# A minibinder against the loops of an IPT/TIG domain

The target is an IPT/TIG domain-containing protein from a marine sediment metagenome: MAYTEITVQSPTIAGVIPTNAAATLSDGNRFINTGREFVMITNNGTVNPVVVTIPTPQTINNLTIQDPTVSVAKDGIIKIIGPFPPSIYNNPVGGTDENEVYVEYDQATDVLISVFRV

The starting minibinder has 94 residues: GELGVEKDEDGKIKKMAYQLGDDYVAALSKYPLDDDDEDNPLYSVDILLFEKIDDSDDPYKATWRLESGTTIQVEGDEAFEKINELFLEWVAAQ

Predicted structure:
């Protein structure tokens, strides 16, 4: 069980055709985050919305921070999510998948992800 | 009021949180970015505002949601210390 890594793409003045990857359920996707990244979720499914959860694995002074959730409607709806302050969204330095953010899904049928940095 | 200060292994401030009235927390934190320049480290500095989303009176039992945030990248500890000073001045004015 692991998070599948998404390569972060940088837009240019000429434009970039997004490189989309399939969203995965075991256990989701991950990407390197510096605080300047955004996630694009495309739900090409025809049956259900996808609920995307972005864990907040860190605390600030032991305060409990809610993991945000985002619903992306079926039938080709696209949402762009971000940015992600590293101090609360990044996996801790020294741990598993450090400096990366996890993206999780309640279902992944016909769901695509791409990640961009500006 | 001050909720706490977390320090790094060198004893320098890493994260700070202040409660603003009953429903908000303002926080400042630095996150080391991937670089090998020990003389001029690169940080992400997160300036964050959280909103309480339950009715708890104890901030450590409450659940907080990020309401807004600004992330900037700075080089060096001196730059962070200046941002820290400005953050504290802003907090004191609230």
């Amino acid at each position: 069980m692991a998070y599948t890594e998404i390569t972060v793409q940088s837009p240019t003045i000429a434009g970039v055709i997004p490189t989309n990857a399939a969203a995965t359920l075991s256990d989701g996707n991950r990407f390197i985050n510096t605080g300047r990244e955004f996630v694009m979720i495309t739900n090409n499914g025809t049956v259900n919305p996808v609920v995307v959860t972005i864990p907040t694995p860190q605390t600030i002074n032991n305060l409990t921070i809610q993991d945000p959730t985002v619903s992306v409607a079926k039938d080709g709806i696209i949402k762009i999510i971000g940015p992600f302050p590293p101090s609360i969204y990044n996996n801790p330095v020294g741990g598993t998948d450090e400096n990366e953010v996890y993206v999780e899904y309640d279902q992944a049928t016909d769901v695509l992800i791409s990640v961009f940095r500006v | 009021g001050e909720l706490g200060v977390e320090k790094d292994e060198d004893g320098k401030i890493k994260k700070m949180a202040y409660q603003l009235g009953d429903d908000y927390v303002a926080a400042l934190s630095k996150y080391p970015l991937d670089d090998d320049d020990e003389d001029n480290p690169l940080y992400s500095v997160d300036i964050l505002l959280f909103e309480k989303i339950d009715d708890s009176d104890d901030p450590y039992k409450a659940t907080w949601r990020l309401e807004s945030g600004t992330t900037i990248q700075v080089e060096g500890d001196e730059a962070f210390e200046k941002i820290n000073e400005l953050f504290l001045e802003w907090v004191a004015a609230q």

The site is built from target loops. Binder strands lie against the target's Gln58–Gln66 loop, with its hydrophobic Ile60 and Leu63, and cover Pro85–Ile88. Binder Tyr31 reaches target Asn90 and Asn99, while binder Leu33 and Gln73 meet target Thr34.

All structures are computed, so every effect on binding is a prediction, not a measurement. Each round makes substitutions in the current lead, the best binder so far.

## Around target Ile60, Leu63 and Ser87

Round 1 is Ala27→Arg + Leu33→Met, at positions resting on target Ile60 and Thr34 respectively. The predicted effect on binding is strongly negative. Both contacts survive, but binder Gly4 and Glu6 lose hydrogen bonds to target Asn61. Arginine may be too bulky to let that loop sit close.

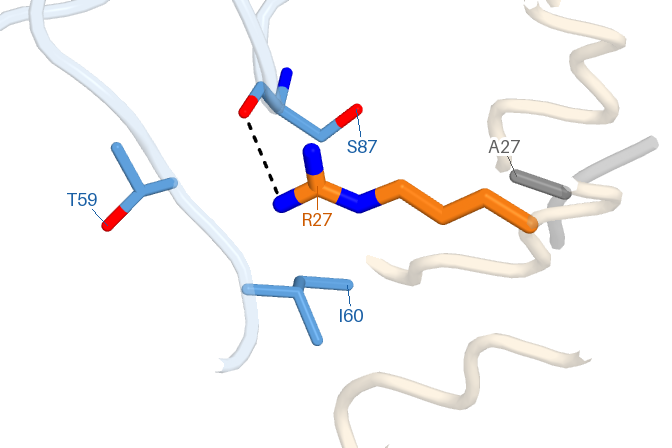
Ala27→Arg near target Thr59, Ile60 and Ser87, with the old side chain gray, the new one orange and target residues blue. These views use one predicted model apiece and draw its polar contacts as dashes; the text counts only contacts that most of the models share.

Round 2 is Ile53→Leu + Pro59→Phe + Ala62→Met. The isoleucine lies against target Gln66, and the others graze target Leu63 and Thr64. For this variant, modelled binding deteriorates. Phenylalanine settles onto target Leu63 as binder Leu3 leaves it, which looks like a mere trade, and binder Ala17 loses its backbone bond to target Asn61.

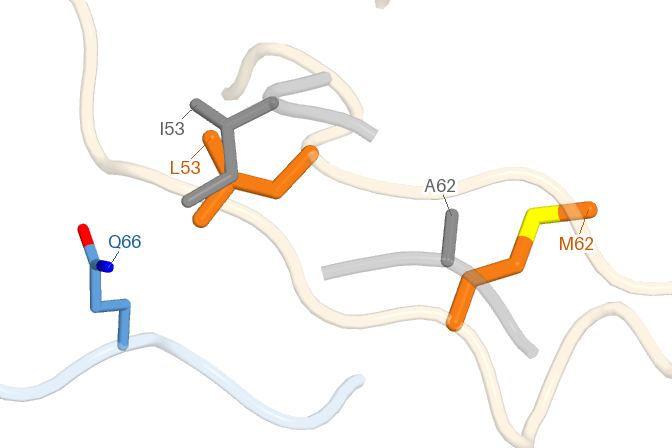
Ile53→Leu and Ala62→Met with target Gln66.

Round 3 is Ile13→Asn + Ser29→Gln + Asp46→Glu. The isoleucine has no stable partner, while the serine and aspartate hydrogen-bond to target Ser87. It would seem that these leave predicted affinity much lower. The longer side chains still bond to Ser87, but binder Lys15 and Ala17 lose contacts along target Thr59–Asn61, suggesting crowding.

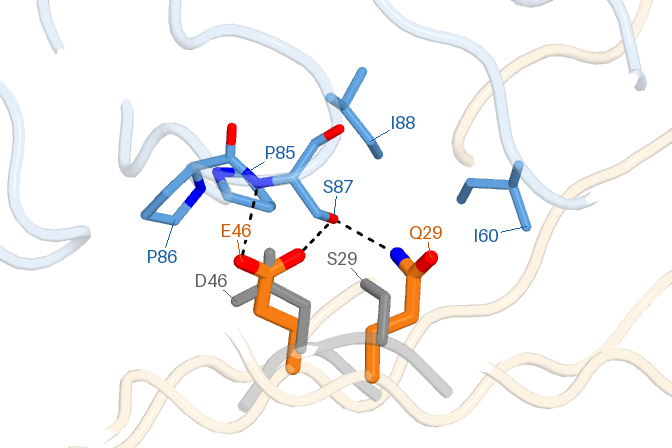
Asp46→Glu and Ser29→Gln with target Ile60 and Pro85–Ile88.

## Target Asn61, Thr34 and their neighbours

Round 4 is Glu6→Gln + Leu33→Val. The glutamate bonds to the backbone of target Asn61, and the leucine touches target Thr34. Computed engagement is reduced relative to the current lead. Glutamine only brushes Asn61, perhaps because an amide accepts hydrogen bonds less strongly than a carboxylate, and valine seems too short to reach Thr34.

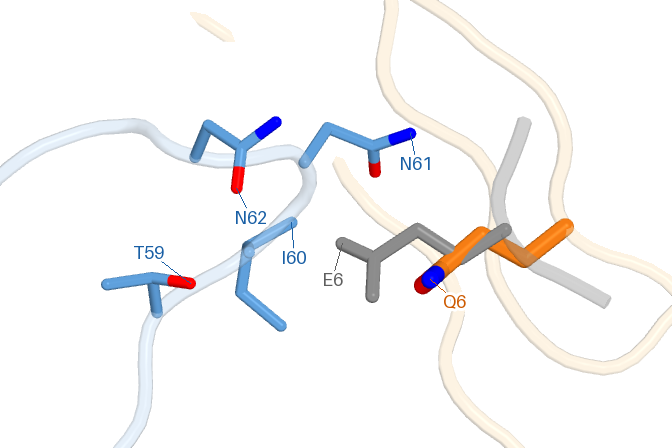
Glu6→Gln beside target Thr59–Asn62.

Round 5 is Ala27→Asp + Pro32→Glu + Leu33→Lys, replacing residues that meet target Ile60, Asn99 (faintly) and Thr34. When you put these in, predicted affinity falls sharply. Aspartate stays against Ile60, the other contacts fade, and the binder's first strand loses bonds to target Asn61. Placing a charge against a hydrophobic side chain is probably costly.

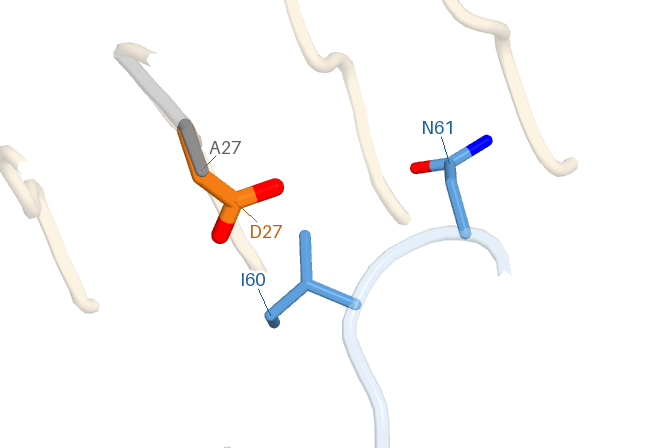
Ala27→Asp with target Ile60 and Asn61.

Round 6 is Lys15→Leu + Ile53→Tyr + Gln73→Glu. The lysine bonds to target Gln58 and Thr59, the isoleucine touches target Gln66, and the glutamine bonds to target Thr34. The modelled effect on binding is negative. Tyrosine adds a bond to Gln66, but leucine cannot make lysine's bonds and glutamate disengages. Those losses plausibly outweigh the gain.

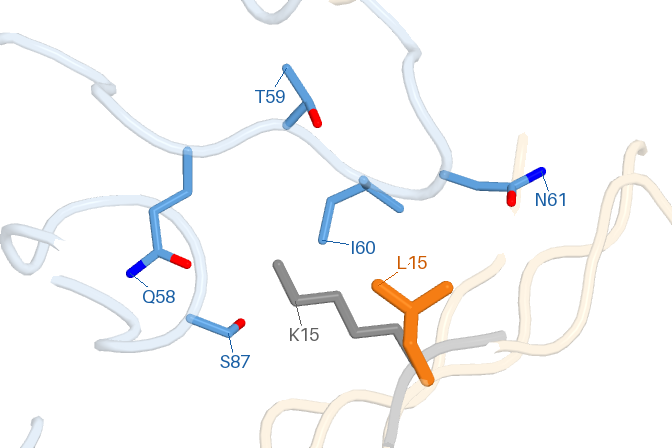
Lys15→Leu with target Gln58–Asn61 and Ser87.

## Between the target's Ile60 and Pro85 loops

Round 7 is Phe50→Trp + Trp64→Tyr + Arg65→Glu. The phenylalanine nestles among target Ile60, Ile65 and Ile88. The original tryptophan covers target Leu63 and pairs backbones with target Thr64 and Gln66, and the arginine skims that glutamine. For this variant, binding is expected to deteriorate greatly. These contacts persist, but bonds to target Asn61 and Ser87 disappear. A larger ring at binder position 50 might displace those loops, though no substitution is isolated.

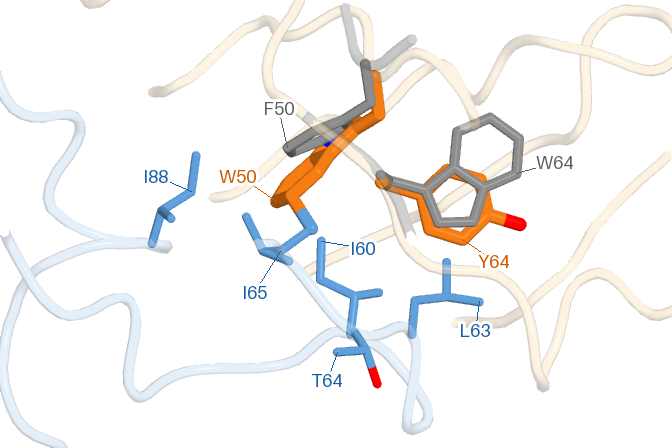
Trp64→Tyr and Phe50→Trp with target Ile60, Leu63–Ile65 and Ile88.

Round 8 is Ser29→Ala + Gly69→Ser. The original serine bonds to target Ser87, and the glycine makes no lasting contact. The pair appears to leave predicted affinity higher, and it becomes the current lead. Both new residues touch the target only lightly. Binder Tyr31 exchanges a bond to target Asn90 for one to the Asn99 backbone, and binder Pro32 meets target Val93. A smaller residue 29 may let this binder strand settle better.

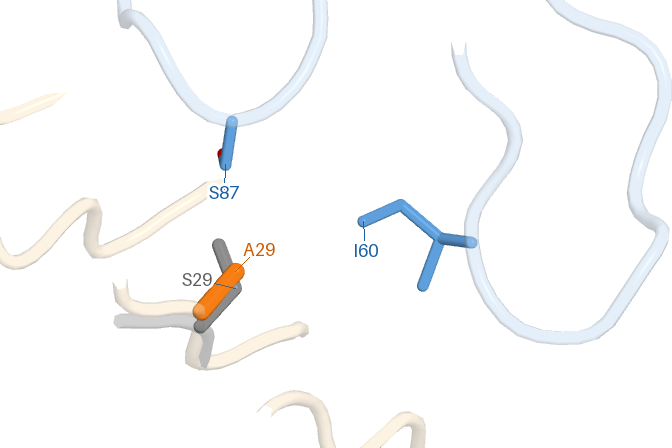
Ser29→Ala with target Ile60 and Ser87.

Round 9 is Ala17→Ser + Pro32→Val + Ser44→Ala. In the current lead, the alanine just grazes target Ile60 and Asn61, while the proline and serine contact target Val93 and Pro86. Modelled engagement improves, and all three are carried forward. Binder Ser17 bonds to target Asn61 through both backbone and side chain, a likely contributor. Binder Ala44 keeps its contact and Val32 loosens, while Glu6 and Gln73 gain bonds to target Asn61 and Thr34 respectively.

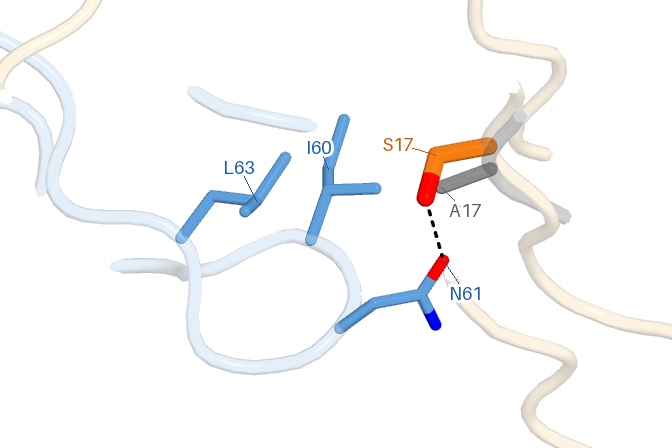
Ala17→Ser with target Ile60, Asn61 and Leu63.

Round 10 is Ser17→Asp + Ala27→Tyr + Thr63→Val, at positions engaging target Asn61, Ile60 and Gln66. With these in the binder, predicted affinity falls steeply. Aspartate keeps a side-chain bond to Asn61, but the backbone bond goes and binder Glu6 lets go entirely. Tyrosine and valine retain their partners, although bulk against Ile60 is again a suspect.

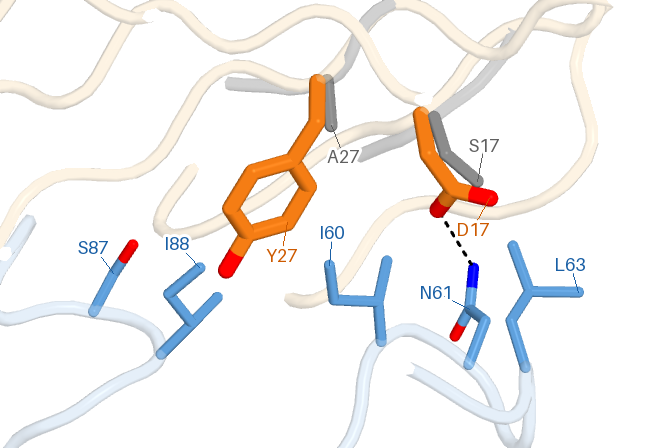
Ser17→Asp and Ala27→Tyr with target Ile60, Asn61, Leu63, Ser87 and Ile88.

## Target Pro85, Thr34 and Leu63

Round 11 is Tyr60→Leu + Leu66→Phe, whose original side chains rest on target Leu63 and Pro85. The computed effect on binding is negative. Phenylalanine additionally reaches target Ile88 and Tyr89, but the new leucine scarcely meets Leu63, and binder Val25 loses it too. Uncovering that hydrophobic residue may cost more than the added packing returns.

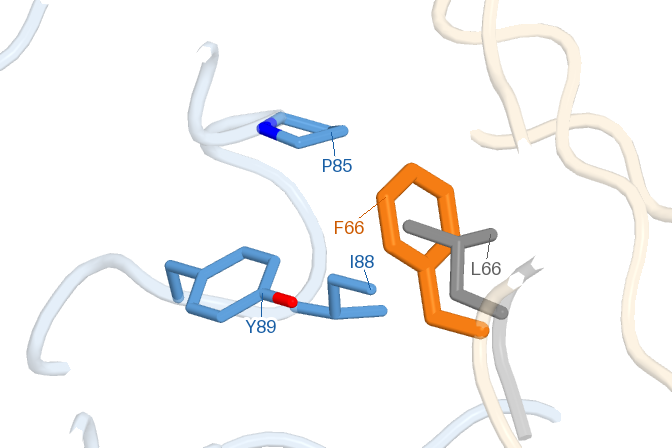
Leu66→Phe with target Pro85, Ile88 and Tyr89.

Round 12 is Leu33→Tyr + Ser69→Phe. The leucine contacts target Thr34, and the serine brushes target Pro85. For this variant, predicted binding deteriorates. Phenylalanine lies against target Pro83 and Pro85, but tyrosine leaves Thr34 and binder Gln73 loses a bond to it. Weakening that edge is the likelier problem.

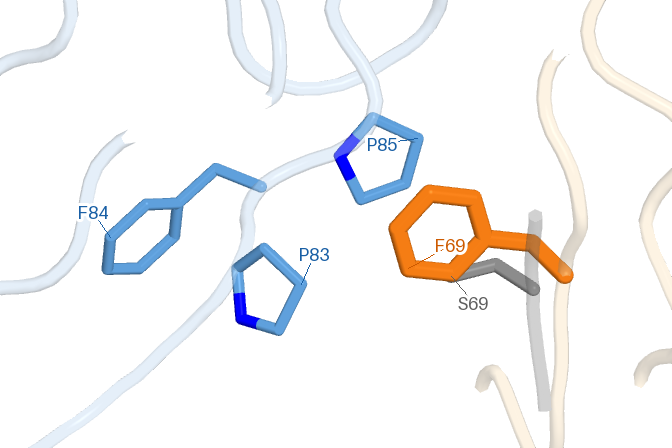
Ser69→Phe with target Pro83, Phe84 and Pro85.

Round 13 is Gln73→Asn + Glu75→Tyr. The glutamine bonds to both backbone and side chain of target Thr34, while the glutamate has no regular partner. This seems to leave modelled affinity about where it was, so the current lead stays. Asparagine keeps only the backbone bond, and tyrosine stays clear. A new backbone bond from binder Leu33 to target Asn99 may compensate.

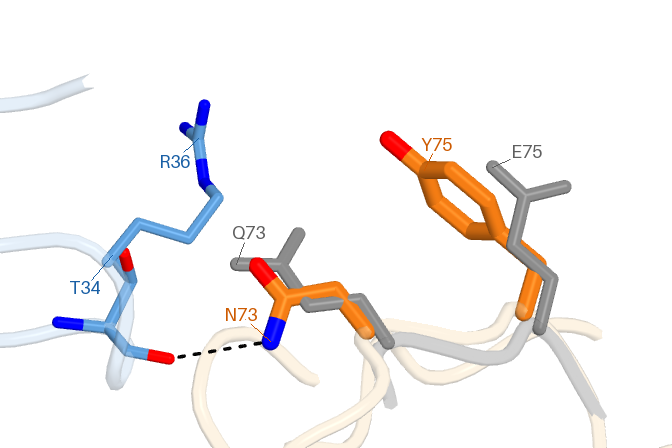
Gln73→Asn and Glu75→Tyr with target Thr34 and Arg36.

Round 14 is Leu3→Phe + Tyr60→Phe, both at positions touching target Leu63. Predicted engagement is comparable to that of the current lead, which is retained. Binder Phe3 loses contact, but Phe60 covers target Asn62 and Leu63. Together with round 11, this suggests that the ring matters more than the hydroxyl.

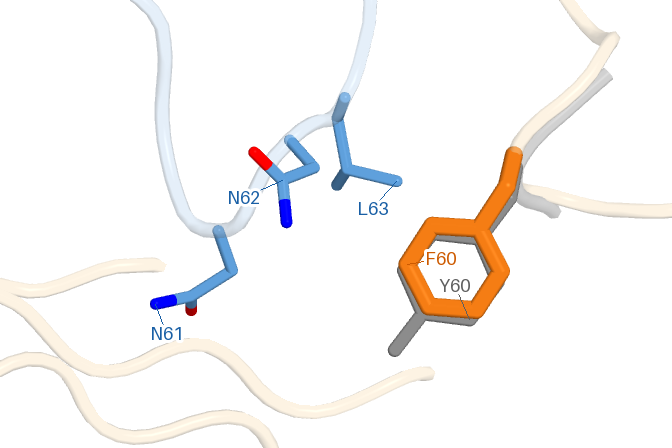
Tyr60→Phe with target Asn61, Asn62 and Leu63.

## From target Ile60 to Asn99

Round 15 is Met16→Asn + Ala27→Ile. The methionine grazes target Asn61, and the alanine sits on target Ile60. When you put these in, computed affinity falls. Isoleucine keeps that contact and asparagine makes none, while binder Glu6 and Ser17 lose bonds to Asn61. Since isoleucine suits a hydrophobic partner chemically, size is the probable difficulty.

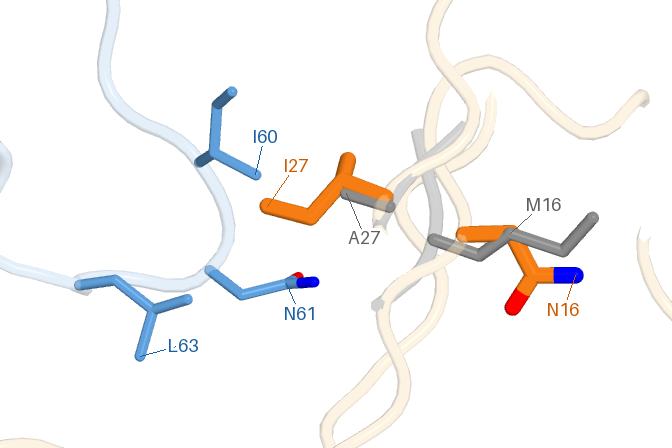
Ala27→Ile and Met16→Asn with target Ile60, Asn61 and Leu63.

Round 16 is Val5→Asp + Tyr31→Trp + Thr71→Met. The tyrosine spans target Gln58, Pro86, Ser87 and the Asn90–Asn99 loop. The valine skims target Asn61, and the threonine skims the Thr34 and Pro85 loops. The predicted effect on binding is roughly neutral, and the current lead stands. Tryptophan keeps broad coverage but loses bonds to the target backbone, methionine meets target Gly35, and aspartate remains peripheral. Gains and losses may cancel.

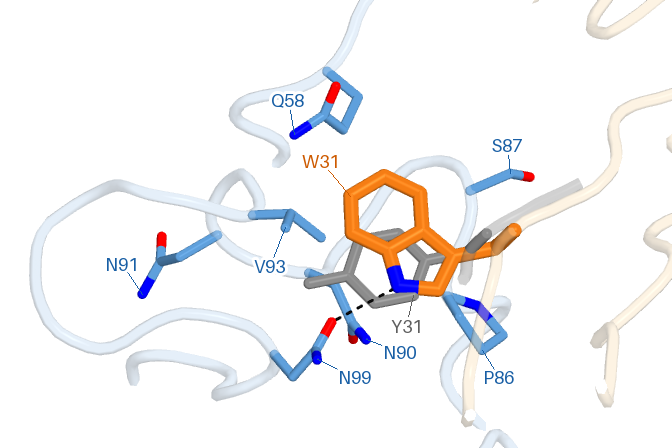
Tyr31→Trp with target Gln58, Pro86, Ser87, Asn90, Asn91, Val93 and Asn99.

## What the target wants

The best design comes from round 9 and carries Ala17→Ser + Ser29→Ala + Pro32→Val + Ser44→Ala + Gly69→Ser. It is predicted to bind far better than the start, with a confidently modelled interface: GELGVEKDEDGKIKKMSYQLGDDYVAALAKYVLDDDDEDNPLYAVDILLFEKIDDSDDPYKATWRLESSTTIQVEGDEAFEKINELFLEWVAAQ

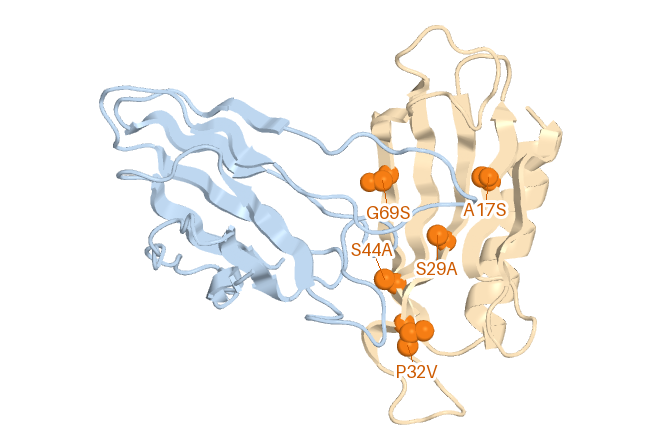
The final complex, with the target pale blue, the binder pale orange and the substituted side chains as orange spheres.

The predictions favor a close polar fit to target Gln58–Asn61, supplied by binder Glu6, Lys15 and Ser17, with small side chains at binder positions 27 and 29. They favor hydrophobic cover around it: binder Phe50 on target Ile60, Ile65 and Ile88, binder Val25, Trp64 and an aromatic residue 60 on target Leu63, and binder Leu48 and Leu66 on target Pro85. Binder Trp64 also supplies backbone pairing. A large aromatic at binder position 31, Asp46 bonding to target Ser87, and binder Leu33 and an amide at 73 against target Thr34 complete the interface.

The predictions argue against enlarging binder Ala27, lengthening residues 29 and 46 together, or buying new packing at the expense of contacts with target Asn61, Leu63 or Thr34. Because the substitutions always come in groups, each positional preference remains an inference.